A binder for this site on the ferrous iron transporter FeoA-like domain-containing protein must accommodate several kinds of chemistry at once. An exposed strand offers backbone hydrogen bonds, leucines and isoleucines form a hydrophobic surface along and beside it, and charged side chains, mostly basic, lie around them. All structures described here are computed models, and the effects on binding are predicted from them rather than measured.

The target sequence is MKIPLSEVKKGETVKVNCVSCGFGLIKRLSSLGLYNGSDIKVIKNDSRGPLILKVLNSKIAIGRGQARKIIVEK

The starting design, an 85-residue minibinder, is GKKVEVELTQDDLDLIDEDELLIIIIFDDGDPIAMIFMKMDKEKNIKTLYAYQLKDDKMTKVPVEVVEEKREGDKVNLRLRAEIN

This is the structural model for those sequences.
């Protein structure tokens, strides 16, 4: 099931599915261990502020408006 | 240049462990245009801060700075600014 990242609840784990391929971003994230099919855990998804994600050994902050455009697979 | 800013409140910072890498991805109309990399110590002092501009499938290091640090007791709020071309 494919949903926007902004709709994933706190504590849920989803898989990366690149929908808007910026080749440079995917390449950079791959060097950090995040590639298509990688697990992302949503650590924070409040009504305010960025989404905070856990990926491998790092945390990633993404603005809510942008998270609506990132499709992940539940 | 163009300046991009992000704010991280105490609620955000509490989720980031000591010496853990935080990657802040900044978008412009759906496109990732910059990344800010940060690590903090136990007291939420910044130990590492650097940024890259993402343009034409290239990453170019750009200046980044703390433009506001508000501390109130144990609560910390940060505002960061990166300068891109």
């Amino acid at each position: 099931m494919k949903i926007p990242l902004s709709e994933v609840k706190k504590g849920e784990t989803v898989k990366v599915n690149c929908v808007s391929c910026g080749f440079g971003l995917i390449k950079r994230l791959s060097s950090l261990g995040l590639y298509n099919g990688s697990d992302i855990k949503v650590i924070k998804n409040d009504s305010r502020g960025p989404l905070i994600l856990k990926v491998l050994n790092s945390k990633i902050a993404i603005g809510r408006g942008q998270a609506r455009k990132i499709i992940v697979e539940k | 240049g163009k300046k991009v800013e992000v704010e991280l409140t105490q609620d955000d910072l509490d989720l980031i462990d000591e010496d853990e890498l935080l990657i802040i991805i900044i978008f412009d109309d759906g496109d990732p245009i910059a990344m800010i990399f940060m690590k903090m110590d136990k007291e939420k002092n910044i130990k590492t801060l650097y940024a890259y501009q993402l343009k034409d499938d290239k990453m170019t290091k750009v200046p980044v700075e703390v433009v506001e640090e508000k501390r109130e007791g144990d609560k910390v709020n940060l505002r960061l600014r990166a300068e891109i071309n």

Initially, binder L21, I23 and I25, in and just before its second strand, form backbone hydrogen bonds with target K59 and A61. The binder's first helix rests against target I43, K44, P50 and I52, while binder D12, E20 and D29 form salt bridges with target K44, K59 and K69, respectively. Each variant is made from the running best, which begins as this design.

The first variant combines L22->M and F37->H, and predicted affinity falls sharply. In the binder's second strand, methionine keeps leucine's contacts with target K59 and I60 and reaches A61. In the third strand, histidine exchanges a faint contact with target L32 for a hydrogen bond to R28. Binder I16, however, loses contact with target K59. The added contacts do not explain the decline, and neither substitution can be singled out.

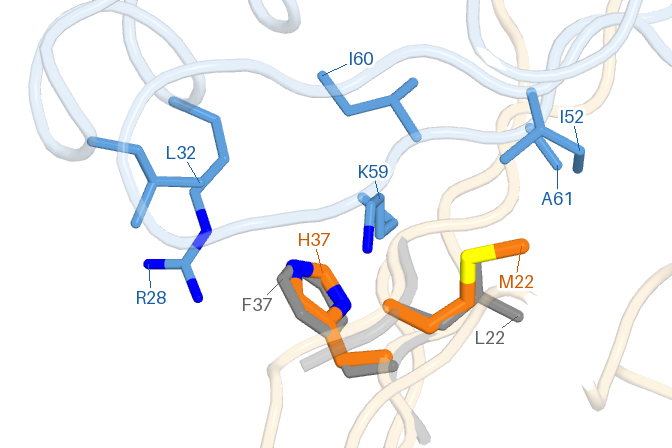
L22->M and F37->H near target R28, L32, K59, I60 and A61, with old side chains in gray, new ones in orange and target residues in blue. Each close-up shows one of several predicted models, with close polar atoms joined by dashes; the discussion ignores those that don't recur across predictions.

L15->V with E20->M is predicted to impair binding severely. In the running best, binder L15 in the first helix lies against target I43, K44 and I52, and E20 in the following loop pairs with target K59. The variant cannot be placed reliably on the target. Valine's shorter reach and methionine's lack of charge are both plausible causes.

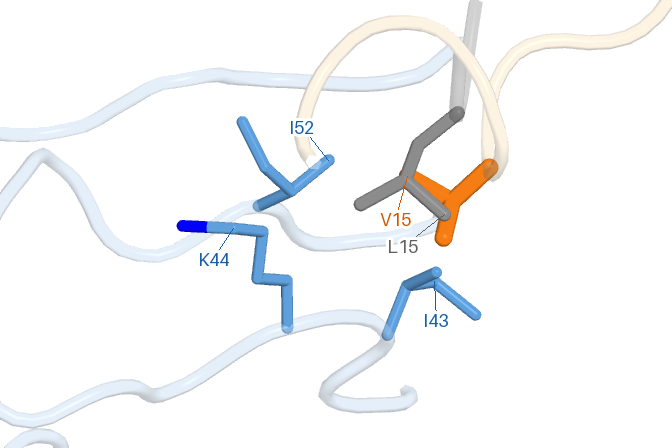
L15->V beside target I43, K44 and I52.

With D12->E and L22->I, predicted affinity drops steeply. Both substitutions are conservative: one lengthens the helix acid that pairs with target K44, and the other moves the branch point of the side chain lying against target K59 and I60. No dependable arrangement of the complex emerges, suggesting that at least one position is sensitive to shape as well as chemical class.

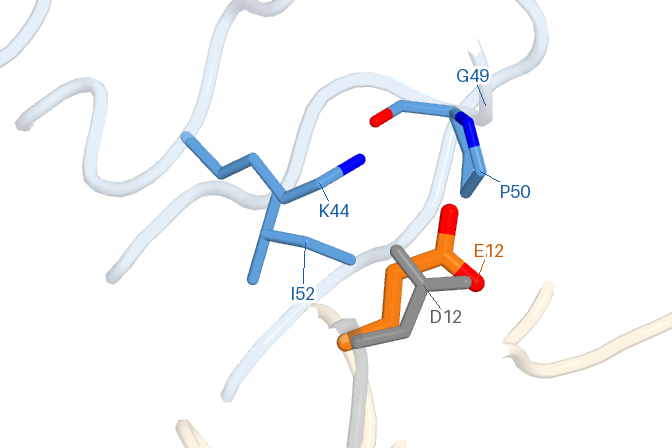
D12->E near target K44, P50 and I52, with the variant superimposed on the earlier design's pose.

V6->P together with D11->K is predicted to improve binding. Binder position 6, in a loop, has no persistent target contact in either form. At helix position 11, aspartate grazes target K44, whereas lysine grazes both K44 and D46. A positive charge may suit the neighbourhood of that target acid, and proline may stiffen the loop, but their contributions cannot be separated. Both enter the running best.

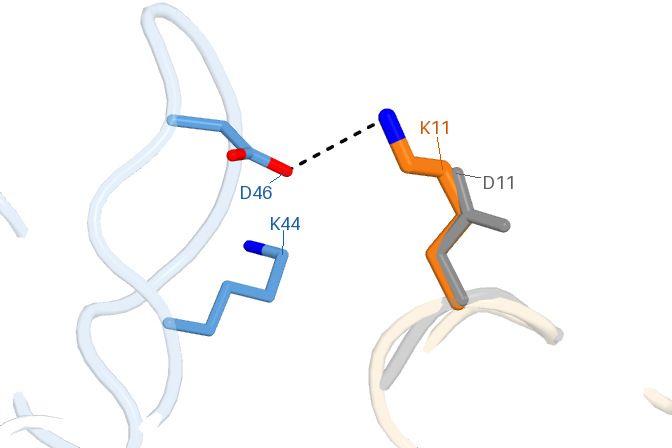
D11->K beside target K44 and D46.

Combining E20->A and I23->V causes a large fall in predicted affinity. Alanine cannot make the loop's salt bridge to target K59. Valine shortens a strand residue that lies against target I60 while its backbone pairs with K59 and A61. Either loss could matter, but the modelled complex is too uncertain to show which contacts survive.

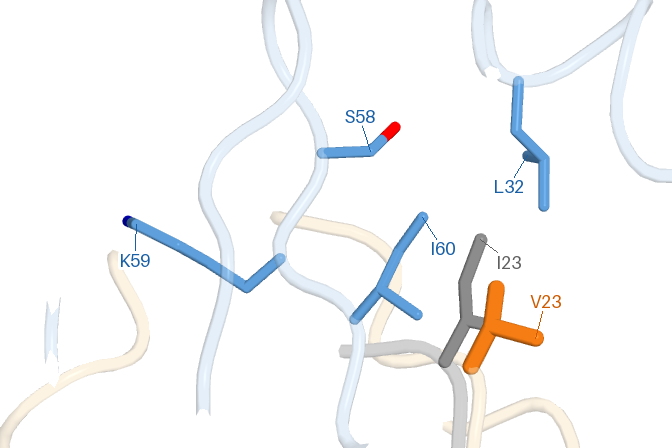
I23->V among target L32, S58, K59 and I60.

G30->N leaves predicted affinity about the same. The binder's loop glycine makes a backbone hydrogen bond to target Q66, whereas asparagine touches and hydrogen-bonds to target K69. Binder D29 takes up a bond to target Q66, and binder I23 and I25 gain contact with target L32 and L29, respectively. These additions bring no evident benefit, and glycine is retained.

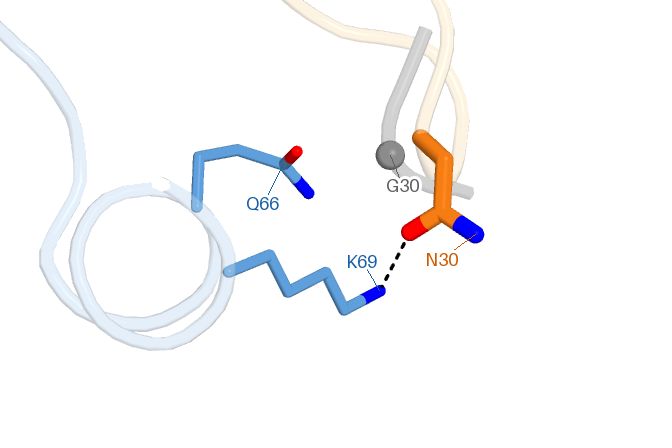
G30->N beside target Q66 and K69.

When D19->N accompanies I25->P, predicted affinity rises. Binder loop position 19 makes no lasting target contact before or after. At strand position 25, proline, which has no amide hydrogen, gives up the backbone bond to target A61 and the contact with target L25, but keeps I60 and gains I62. Binder I23 now reaches target L29 and L32, and binder M35 also meets target L29. Better hydrophobic packing may outweigh the lost bond, although N19 could contribute indirectly. Both substitutions are carried forward.

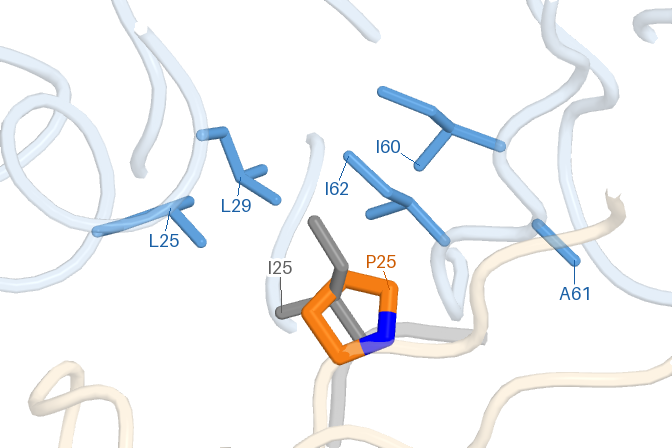
I25->P among target L25, L29, I60, A61 and I62.

The variant carrying L22->K and D29->E is predicted to impair binding greatly. Its position on the target is unresolved. Lysine puts a positive charge where binder L22 lay against target K59 and I60, so repulsion and poorer packing are reasonable suspects. Binder loop residue D29 only skims target K69 in the running best, though its replacement cannot be excluded as a cause.

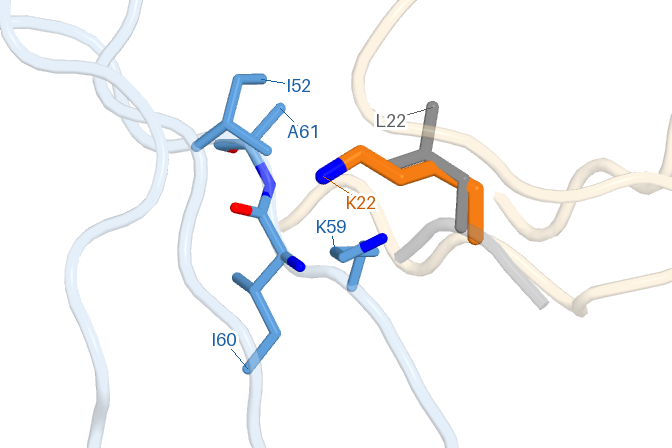
L22->K near target I52, K59, I60 and A61, with the variant overlaid on the earlier design's pose.

For E20->I with D57->N, predicted affinity falls far below that of the running best. Both remove a negative charge from a binder loop: E20 forms a salt bridge with target K59, and D57 has a backbone hydrogen bond with target R28. Isoleucine cannot preserve the former, while asparagine could in principle preserve the latter. That points tentatively to position 20, but there is no trustworthy model of the new contacts.

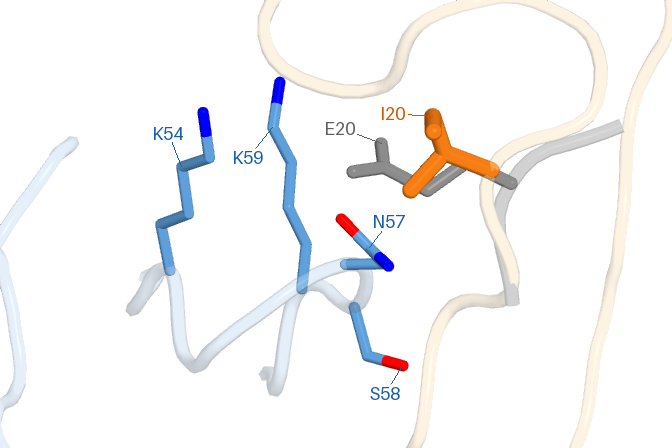
E20->I beside target K54, N57, S58 and K59.

L22->E alone is predicted to impair binding severely. The complex has no well-defined geometry, and here the effect belongs to a single position. An acid might seem a good partner for target K59, but lysine also has a long hydrocarbon stem. Binder L22 probably supplies a nonpolar fit against that stem and target I60 which glutamate cannot reproduce.

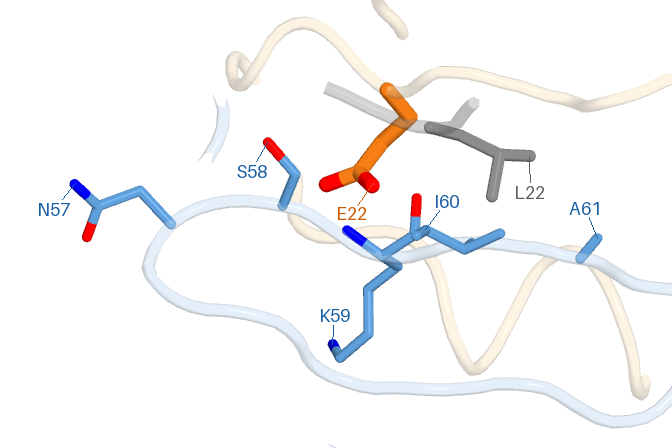
L22->E near target S58, K59, I60 and A61, with the variant placed on the earlier design's pose.

G30->Q and K58->Y together make little difference to predicted affinity. Glutamine rests against target K69, which the loop glycine only brushed, while position 58 in the binder's fifth strand remains marginal to target R28. Binder D29 gains a salt bridge to target K69, and target R28 gains a backbone hydrogen bond with binder K55 but loses contact with binder M35. These exchanges appear roughly neutral, and neither substitution is kept.

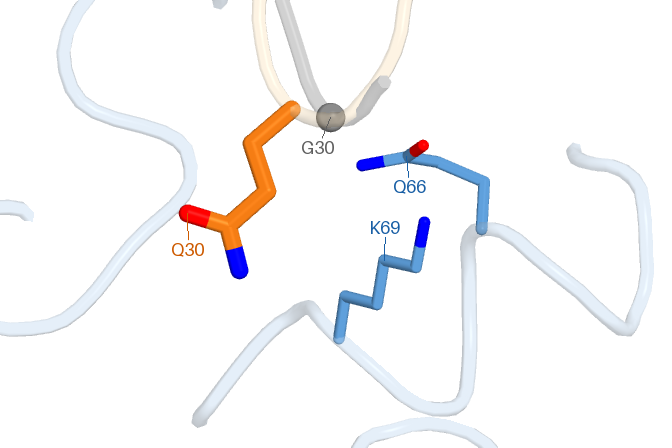
G30->Q beside target Q66 and K69.

With P25->G, predicted affinity falls sharply. Glycine restores the strand's backbone hydrogen bond to target A61 but loses proline's contacts with target I60 and I62. Binder I23 also parts from target L29 and L32, and binder M35 from target L29. Since isoleucine and glycine both make the bond that proline lacks, hydrophobic fit and perhaps backbone restraint seem more valuable here than that bond.

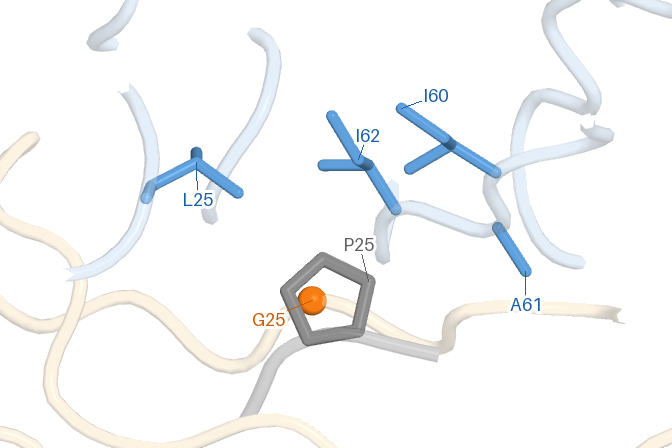
P25->G among target L25, I60, A61 and I62.

The single substitution E20->D is predicted to impair binding. Aspartate in this binder loop still touches target K59 and forms the salt bridge, so the contacts alone do not explain the result. Being one methylene shorter, it may reach the lysine with less favourable geometry. Glutamate stays in the running best.

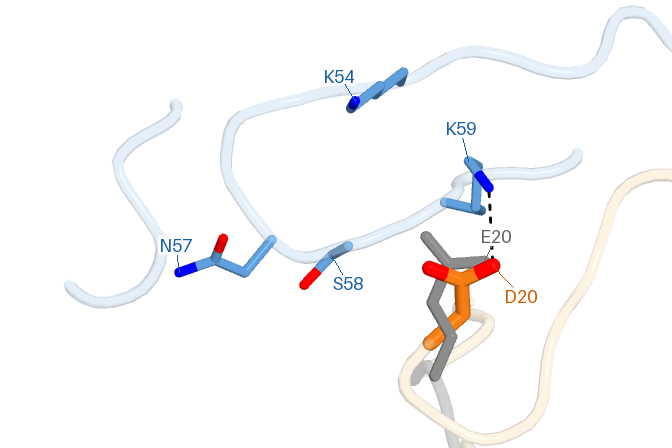
E20->D beside target K54, N57, S58 and K59.

Pairing L8->F with L22->Q lowers predicted affinity substantially. Phenylalanine enlarges a binder loop residue that lightly touches target P50 and A61, while glutamine introduces a polar amide beside target K59 and I60. The binding mode becomes uncertain. The result fits a preference for leucine at position 22, although added bulk at position 8 could also interfere.

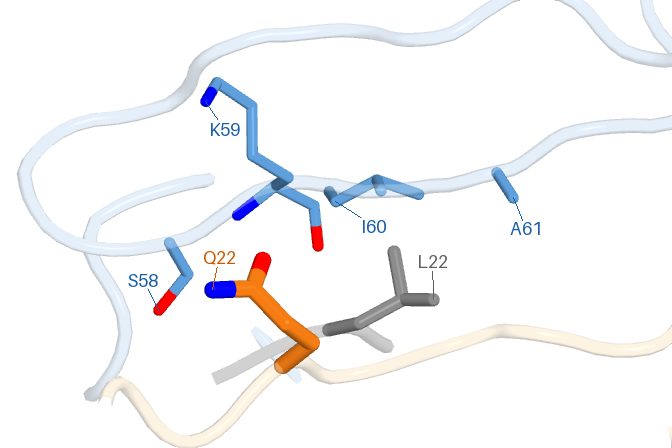
L22->Q near target S58, K59, I60 and A61, with the variant aligned to the earlier design's pose.

After K11->R and D57->T, predicted affinity is essentially unchanged. Arginine in the binder's helix turns a glancing contact with target D46 into a salt bridge. Threonine loses the loop's backbone hydrogen bond with target R28, which also loses contact with binder M35. The gain and losses may cancel, or each may be small. The running best is unaltered.

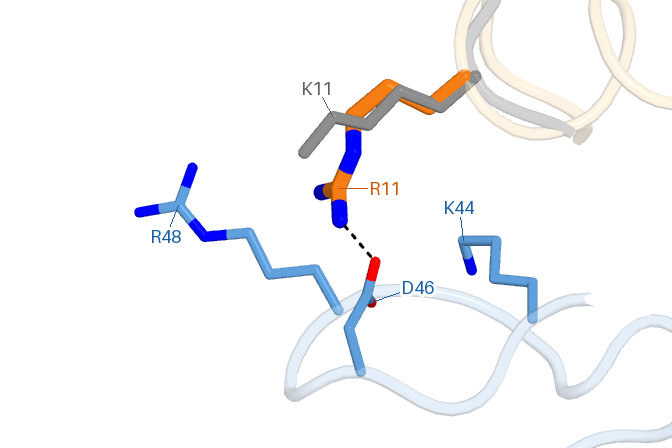
K11->R beside target K44, D46 and R48.

I23->S with F27->Y, both in the second strand, is predicted to impair binding greatly. Serine keeps the backbone bonds to target K59 and A61 but loses isoleucine's contacts with target L29, L32 and I60. Binder L21 also loses its backbone bond to target K59. Tyrosine preserves phenylalanine's contacts with target L25 and Q66 and adds I62, so the missing hydrophobic side chain at binder position 23 is the likelier cause.

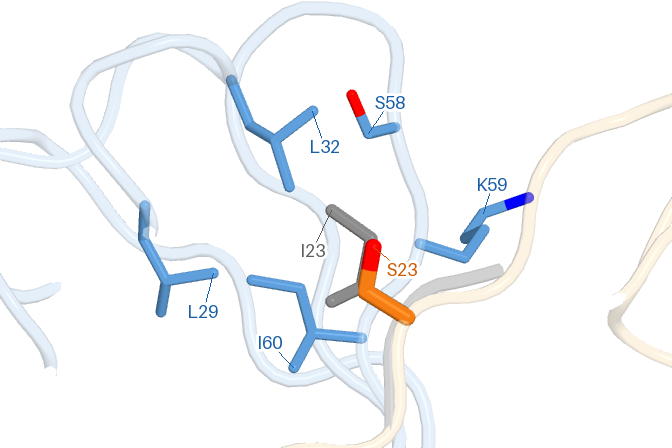
I23->S among target L29, L32, S58, K59 and I60.

With F27->T and K58->S, predicted affinity holds roughly steady. Threonine keeps contact with target Q66 but not target L25, and serine, like lysine, scarcely meets target R28. Binder I23 loses target L29, while target R28 trades contacts with binder M35 and M59 for a backbone hydrogen bond with binder D56. An aromatic ring at position 27 thus appears dispensable in this context, though the variant is not adopted.

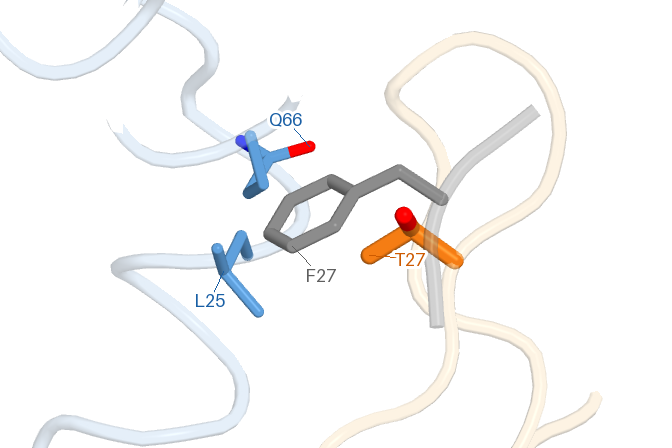
F27->T beside target L25 and Q66.

D12->L raises predicted affinity. In the binder's helix, aspartate forms a salt bridge with target K44 and touches P50, whereas leucine settles against target I52. Binder L21, I23 and P25 gain contact with target L34, S58 and L25, respectively, while binder L15, L22 and I23 lose target I43, I60 and L32. Covering hydrophobic surface may be worth more than an ion pair that competes with water, although the wider readjustment could also contribute. This variant becomes the running best.

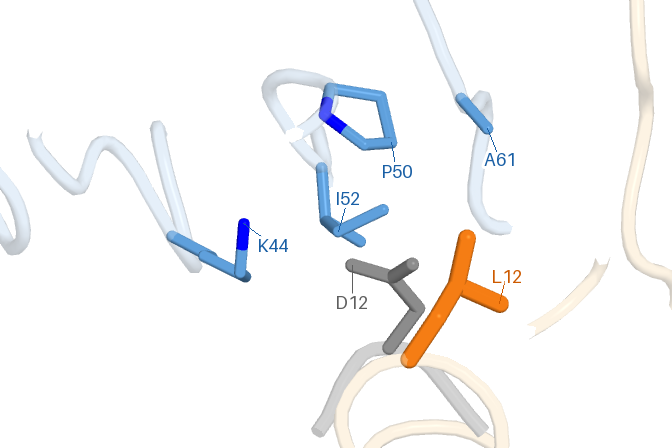
D12->L among target K44, P50, I52 and A61.

The best design overall carries V6->P, D11->K, D12->L, D19->N and I25->P. Its predicted binding is far better than that of the starting design, and its interface is modelled with confidence.

Its sequence is GKKVEPELTQKLLDLIDENELLIIPIFDDGDPIAMIFMKMDKEKNIKTLYAYQLKDDKMTKVPVEVVEEKREGDKVNLRLRAEIN

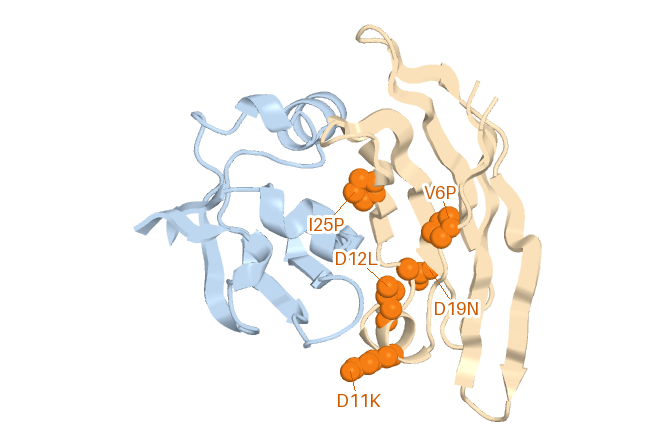
The whole final complex, with the target in pale blue, the binder in pale orange and side chains that differ from the start as orange spheres.

For this target, the predictions favor a binder that pairs its backbone with target K59 and A61, through positions 21 and 23, and surrounds that pairing with closely fitting hydrophobic side chains. They favor leucine at binder position 22 against target K59, isoleucine at 23 against target L29 and I60, and proline at 25 against target L25 and I60. In the binder's helix, leucine at 12 covers target I52, and leucine at 15 lies along target K44. Charge is favored at particular places: glutamate at binder position 20 reaches target K54 and K59 in the final model, and lysine at 11 pairs with target D46, although its benefit is never isolated.

The predictions disfavor shortening binder E20 or placing glycine at 25. Every variant that replaces L22, removes the charge of E20, or shrinks L15 or I23 is also predicted to bind much less well, though among these only L22->E is tested alone. Binder positions 27, 30 and 58 appear more tolerant, and extra polar contacts with target K69 or R28 bring no clear predicted gain.